Researcher: The target is signal peptidase I from Petrotoga sibirica: MKKKKKNYINDLINLKYGKMKEIIIELGSLKLRVEGRSMEPTIQNGELINVVPPMEINIGDILLYQRRYDLLLHRVIEKEPMLCMKGDNENFQEYIDTESVIGKYNNDVENNNINKIFNISDGNYIIEFQVQNGILEKIEVYSN

The starting minibinder is: SVTYIDRSGKRVTLTELSREVDDDGTVWIRYNQEIEDLETGESTTSEVLMSEEMLEAKIKYFSI

Backbone model:
């Protein structure tokens, strides 16, 4: 028996994060709420942060990136030959490809107040992103 | 395990803890990384996740 039951979930996750990157690029910035404590005390669990397209990446930058099927927010501790990421509150490090980067933390950018709904579909499911006042408020998945 | 001296004066020792193959065939390895400063004798350890290709690139870039 071939096992493919989990592949559609993984494909949806990849589609979701790919669309999130596109939204950040289109809007120029997007506010997101942090879930987790890996960047404490620098960034608190529950904190609203601003993320911009990851144009220039330097050591010390904090990046939003995808690792397998997870979305992570960590600090760049090595840049060459490839990115190494570490949470400020963790002793764990991981190397990533630049292509997995979704955005860069930047709270100095002027707030956009855009209200917009974005959608992406694989033909069977629709992923809806609700942006209100520049904040990604909700991501919902429903059958087509 | 793998050991090399990097150009910043550190001895880096990587000991494999586990590995897995992802959906596209990439082998990801979790290492215990010990870094010893050869000038001060201070050591730190951390857990590091990287692919086989990333390890090769890291050694090529940093080792003397």

Modeller: All structures and binding effects here come from computation, not measurement.

Researcher: The first mutant changes L to R at position 49, in the binder's fourth strand. The leucine rests against target F92 and E94, with backbone hydrogen bonds to Q93 and Y95. Would this disrupt binding?

Modeller: No, it is predicted to enhance binding, and this becomes the baseline. R49 keeps those contacts, adds a salt bridge to target E94 and lies against R67. Pairing with the glutamate probably outweighs having another positive charge nearby.

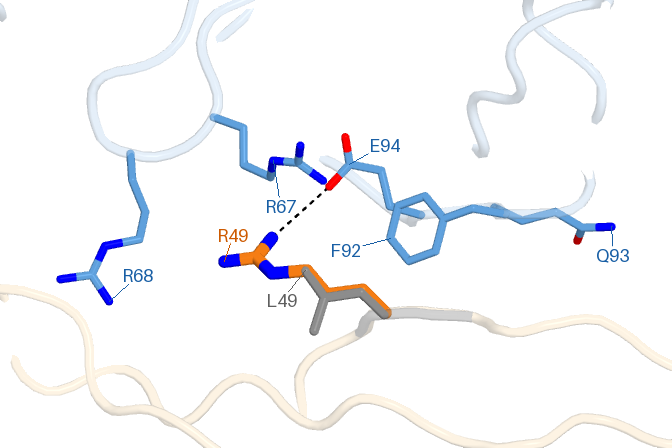
L to R at binder position 49, with the old side chain gray, the new one orange, and target R67, R68, F92, Q93 and E94 blue. Each close-up shows one of several predicted models, with close polar atoms joined by dashes; the description keeps to bonds found in a majority of the models.

Researcher: Take V to I at position 2 and F to Y at position 62. Binder V2 has no steady target contact, while F62, in the helix, touches target E78 and P81. How well does this mutant bind?

Modeller: Probably about as well as before, by prediction, so the baseline stays. Y62 hydrogen-bonds to target E78 and the backbone of E80 but leaves P81, perhaps an even trade. Binder I2 makes no lasting contact, and M54 now reaches target D97.

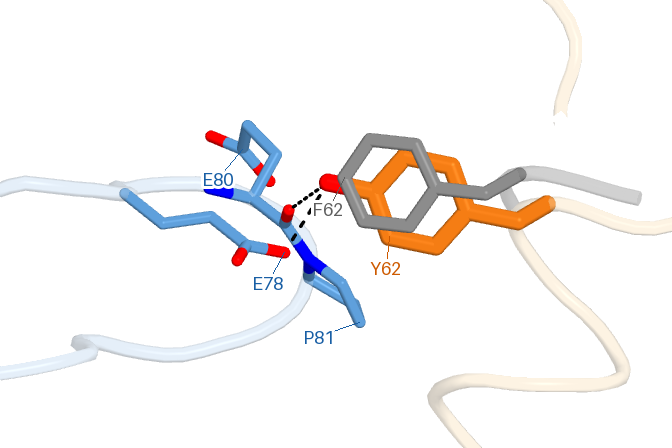
F to Y at binder position 62, with target E78, E80 and P81.

Researcher: Give a verdict on V to I at position 2 with I to V at position 64, the binder's last residue. Neither original side chain engages the target. Tighter, looser or the same?

Modeller: Tighter in the model, and both edits join the baseline. Neither new residue engages the target either. Binder M54 gains target D97, but it does so in the previous mutant too, so the contacts don't explain the improvement.

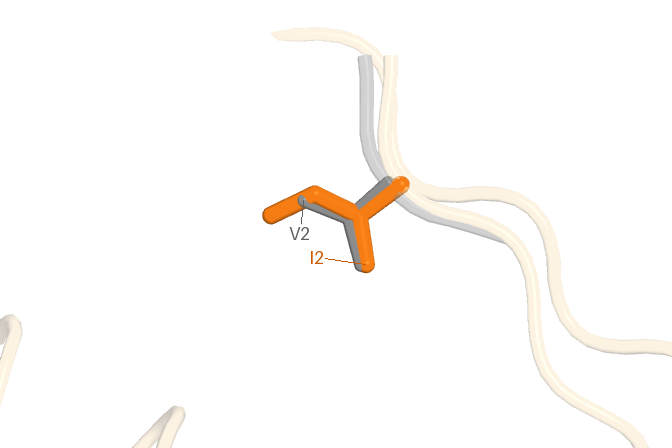
V to I at binder position 2, with no target residue close enough to draw.

Researcher: In the binder's helix, consider I to L at position 59, which has no steady target contact, and F to Y at position 62, beside target E78 and P81. Keep or toss?

Modeller: Either, since predicted binding is about the same. The baseline is unchanged. L59 makes no steady contact, and Y62 only grazes target E78 and E80. Binder Q33 and S46 gain hydrogen bonds to target Q93, and binder K58 a salt bridge to target E78, without evident benefit.

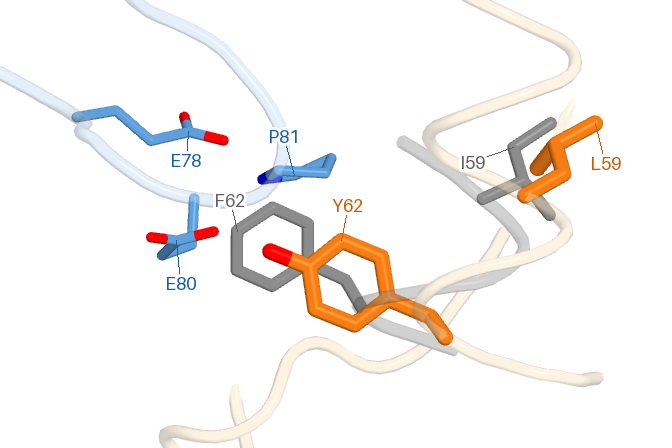
F to Y at binder position 62 and I to L at position 59, with target E78, E80 and P81.

Researcher: Would R to I at position 30 and E to I at position 36 strengthen the grip? Both lie in the binder's third strand. R30 touches target F92 and sits near R67, while E36 has no stable target partner.

Modeller: Yes, they strengthen predicted binding, and both enter the baseline. I30 still touches target F92, and I36 has no partner. Isoleucine may suit that aromatic ring while removing repulsion from target R67, though the two edits' contributions can't be separated.

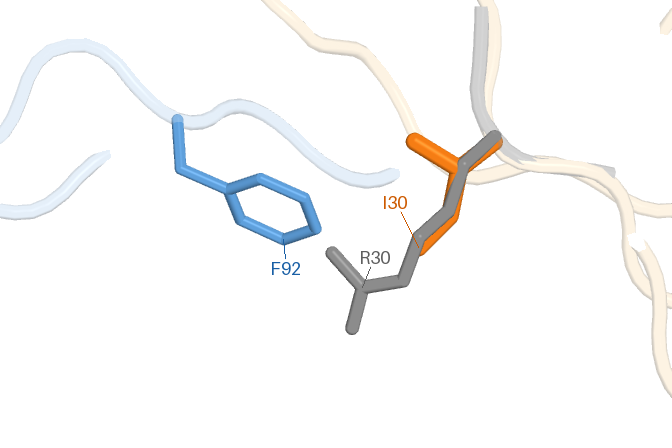
R to I at binder position 30, with target F92.

Researcher: Would I to R at position 30, with F to Y at position 62, disrupt binding? Binder I30 leans on target F92, and binder F62 on target E78 and P81.

Modeller: Yes, predicted binding weakens, so neither is adopted. R30 touches target F92 but again brings positive charge near R67. Y62 swaps its packing for a hydrogen bond to target E78. Either change could contribute.

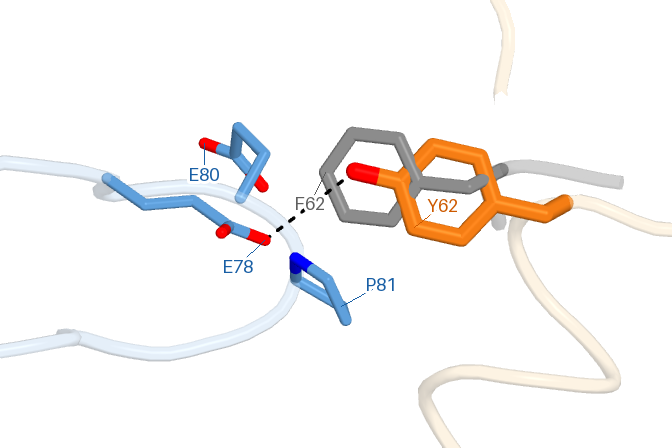
F to Y at binder position 62, with target E78, E80 and P81.

Researcher: Pair I to R at position 30 with N to H at position 32, in the same strand. Of the old residues, only I30 contacts the target, at F92. How well does this bind?

Modeller: Probably less well, the prediction says, and the baseline holds. Neither R30 nor H32 contacts the target steadily. Here, lost packing against target F92 is a likelier explanation than charge repulsion.

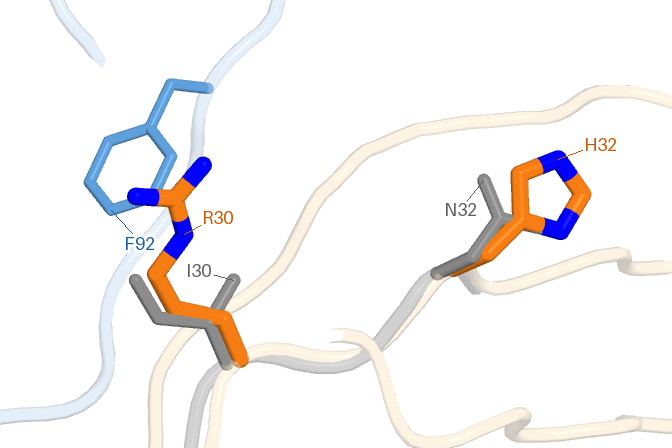
I to R at binder position 30 and N to H at position 32, with target F92.

Researcher: Your verdict on R to P at position 7, a binder loop residue without steady target contact: tighter, looser or the same?

Modeller: Looser, as computed, so R7 stays. P7 also lacks contact, but binder F62 loses target E78 and P81, while binder Q33 and K58 gain bonds to target Q93 and E78, respectively. Proline restricts the backbone and might shift the fold, though nothing local explains the result.

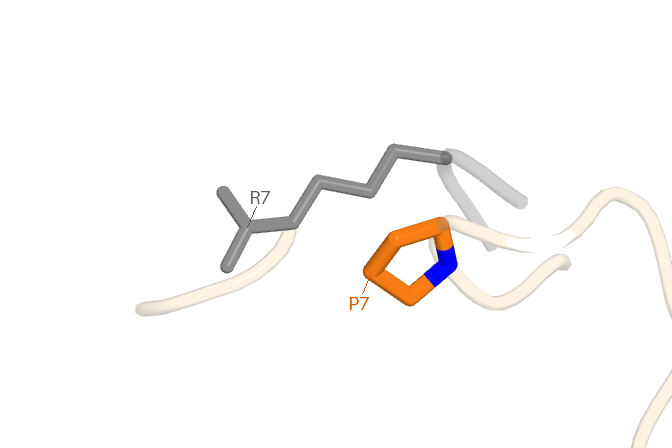
R to P at binder position 7, with no target residue close enough to draw.

Researcher: What about I to L at position 59 alone, where the helix's isoleucine has no regular target partner? Keep or toss?

Modeller: Toss; predicted binding worsens. L59 has no partner either. Binder F62 loses target E78, although binder D23, Q33 and K58 gain polar contacts with target N10, Q93 and E78, respectively. Leucine's shape may reseat the helix. Any such cost seems to depend on context, since the earlier mutant pairing it with Y62 holds level.

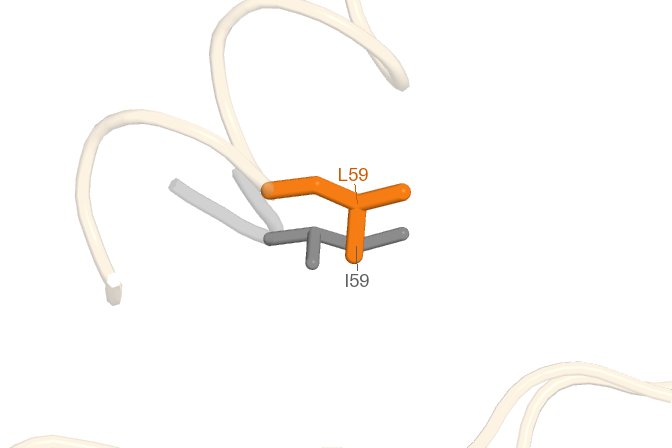
I to L at binder position 59, with no target residue close enough to draw.

Researcher: Would R to I at position 49 strengthen the grip? The arginine lies against target R67, F92 and E94, forming a salt bridge with E94.

Modeller: No, the modelled grip is far weaker, and R49 stays. I49 retains target F92 and the backbone bonds to Q93 and Y95, but loses R67 and E94. Binder I30 also comes off target F92. With leucine and isoleucine both trailing arginine, its reach and salt bridge probably matter.

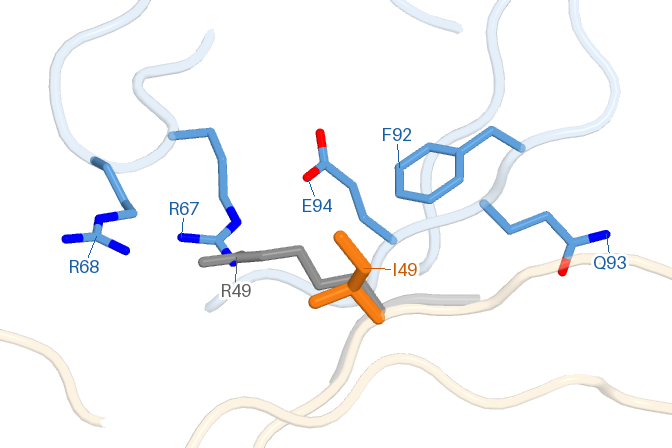
R to I at binder position 49, with target R67, R68, F92, Q93 and E94.

Researcher: Combine I to R at position 30 with I to L at position 59. The first isoleucine touches target F92, and the second has no steady contact. Would that disrupt binding?

Modeller: Yes, binding is expected to suffer, so the baseline stands. R30 keeps target F92 but approaches the like charge of R67. L59 still makes no contact, and binder F62 loses target E78. Since L59 is unfavorable alone, the arginine's share is unclear.

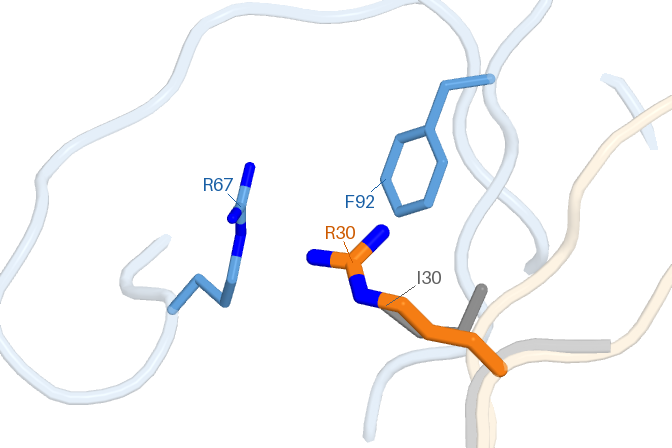
I to R at binder position 30, with target R67 and F92.

Researcher: In the binder's helix, M54 nestles among target M82, Y95, I96 and D97. After M to L at position 54, how well does it bind?

Modeller: Probably far less well, going by the prediction, so M54 remains. The mutant can't be placed reliably on the target, leaving its contacts unknown. Methionine's long, flexible chain may fit where branched leucine cannot, although both are hydrophobic.

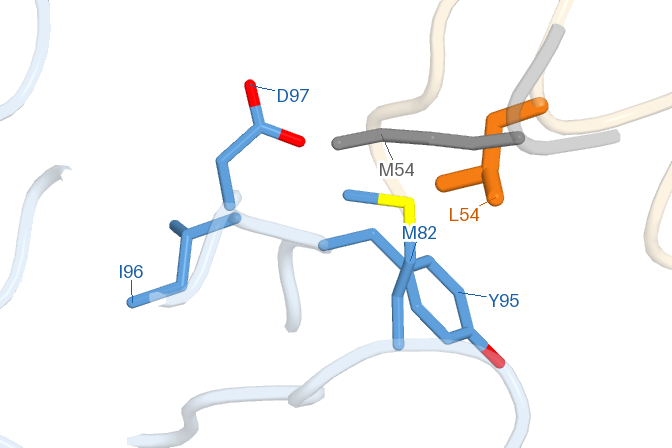
M to L at binder position 54, with target M82, Y95, I96 and D97.

Researcher: Further along the helix, Y61 lies against target E80 and P81. Is Y to R at position 61 tighter, looser or the same?

Modeller: Much looser in the model, and the baseline keeps Y61. R61 touches target P81 but loses E80, forming no salt bridge despite the opposite charge. Binder F62 also loses target E78. This patch seems to prefer a flat ring to a flexible, charged chain.

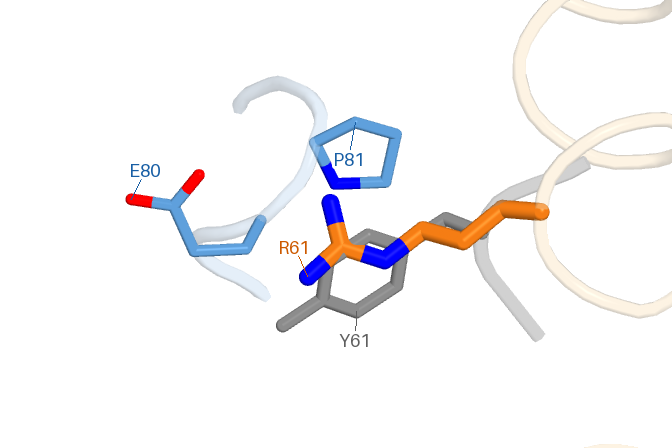
Y to R at binder position 61, with target E80 and P81.

Researcher: Keep or toss I to R at position 30 with S to N at position 63? Binder I30 meets target F92, while S63, in the binder's tail, has no stable contact.

Modeller: Toss; computed binding worsens. R30 touches target F92 near R67, and N63 makes no stable contact. Binder E20 loses its salt bridge to target R68, and binder F62 loses target E78. Every mutant restoring R30 fares worse, which suggests isoleucine is preferable, though each carries a second edit.

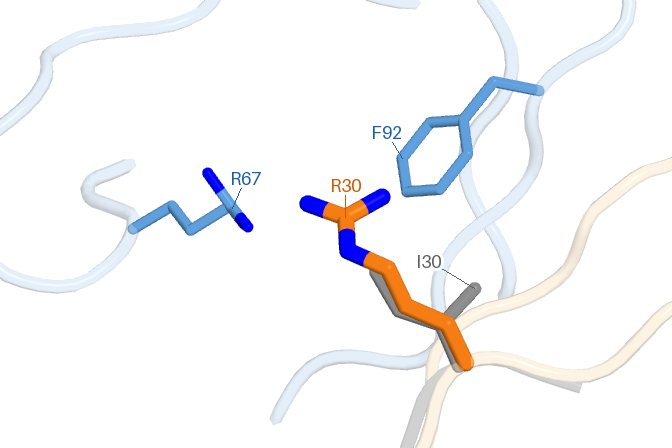
I to R at binder position 30, with target R67 and F92.

Researcher: Would D to H at position 22 and V to I at position 48 strengthen the grip? D22, in the binder's second strand, just brushes target R68. V48, in the fourth, sits against target Q93 and Y95.

Modeller: No, predicted binding stays roughly where it is, and neither is carried forward. H22 settles against target R68, I48 keeps valine's partners, and binder E20 gains a salt bridge to target R67. The pair appears tolerated, but the added contacts bring no clear gain.

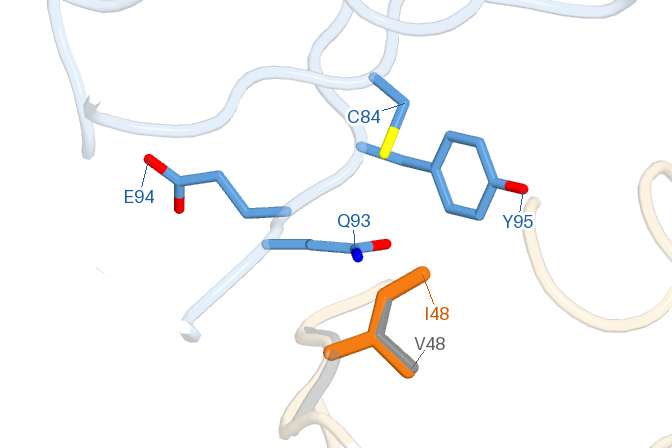
V to I at binder position 48, with target C84, Q93, E94 and Y95.

Researcher: Binder M50, also in the fourth strand, rests on target Y95. Would M to R at position 50 disrupt binding?

Modeller: Yes, predicted binding is badly disrupted, so M50 stays. No trustworthy bound arrangement emerges from which to read contacts. Neighboring strand residues point opposite ways, so the charge that suits position 49 may land here in the hydrophobic packing around target Y95.

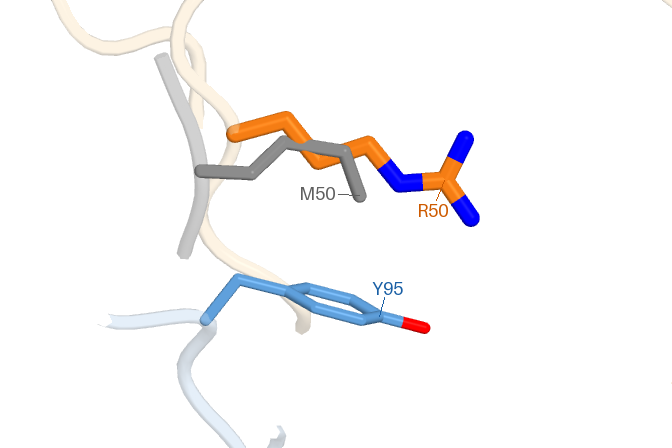
M to R at binder position 50, laid onto the earlier design's pose, with target Y95.

Researcher: After Y to H at position 61, replacing the ring that touches target E80 and P81, how well does it bind?

Modeller: Probably about as well as before, as modelled, and the baseline stays. H61 keeps both contacts. Set beside the arginine result, this suggests a ring matters more than tyrosine's hydroxyl.

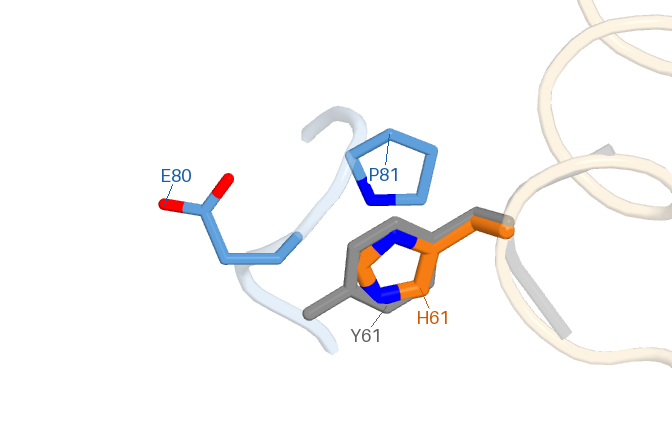
Y to H at binder position 61, with target E80 and P81.

Researcher: Which design is best overall?

Modeller: The baseline carrying V to I at position 2, R to I at position 30, E to I at position 36, L to R at position 49 and I to V at position 64. It is predicted to bind far better than the start, with a confidently modelled interface: SITYIDRSGKRVTLTELSREVDDDGTVWIIYNQEIIDLETGESTTSEVRMSEEMLEAKIKYFSV

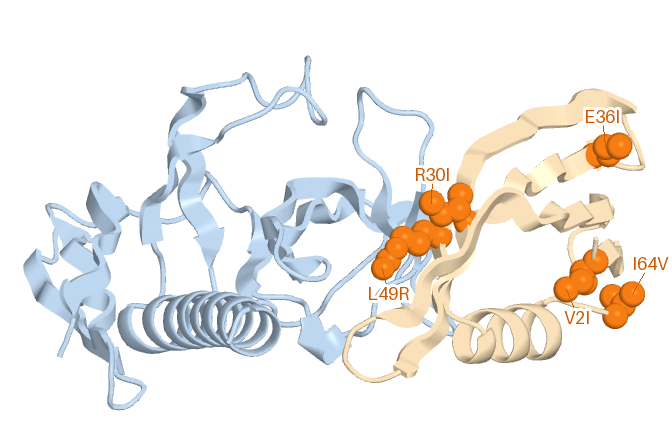
The final complex, with the target pale blue, the binder pale orange and side chains that differ from the start as orange spheres.

Researcher: What does this target want from a binder?

Modeller: The predictions favor a strand whose backbone, at binder positions 45, 47 and 49, hydrogen-bonds to target N91, Q93 and Y95. On one face, they favor arginine at 49 to reach target E94 and, less certainly, a hydrophobic residue at 30 against target F92. On the other, binder V48, M50, M54 and K58 gather around target Y95, with methionine preferred at 50 and 54. Rings at binder 61 and 62 cover target E78, E80 and P81, and either tyrosine or histidine serves at 61. Binder E20 and D23 add polar links to target R68 and Y69.

The predictions argue against arginine at binder 50, 61 and probably 30, isoleucine at 49 and leucine at 54. They also disfavor proline at 7 and leucine alone at 59, though neither steadily touches the target. Above all, they favor preserving close packing, since several mutants that lose some of it fare worse despite gaining polar bonds elsewhere.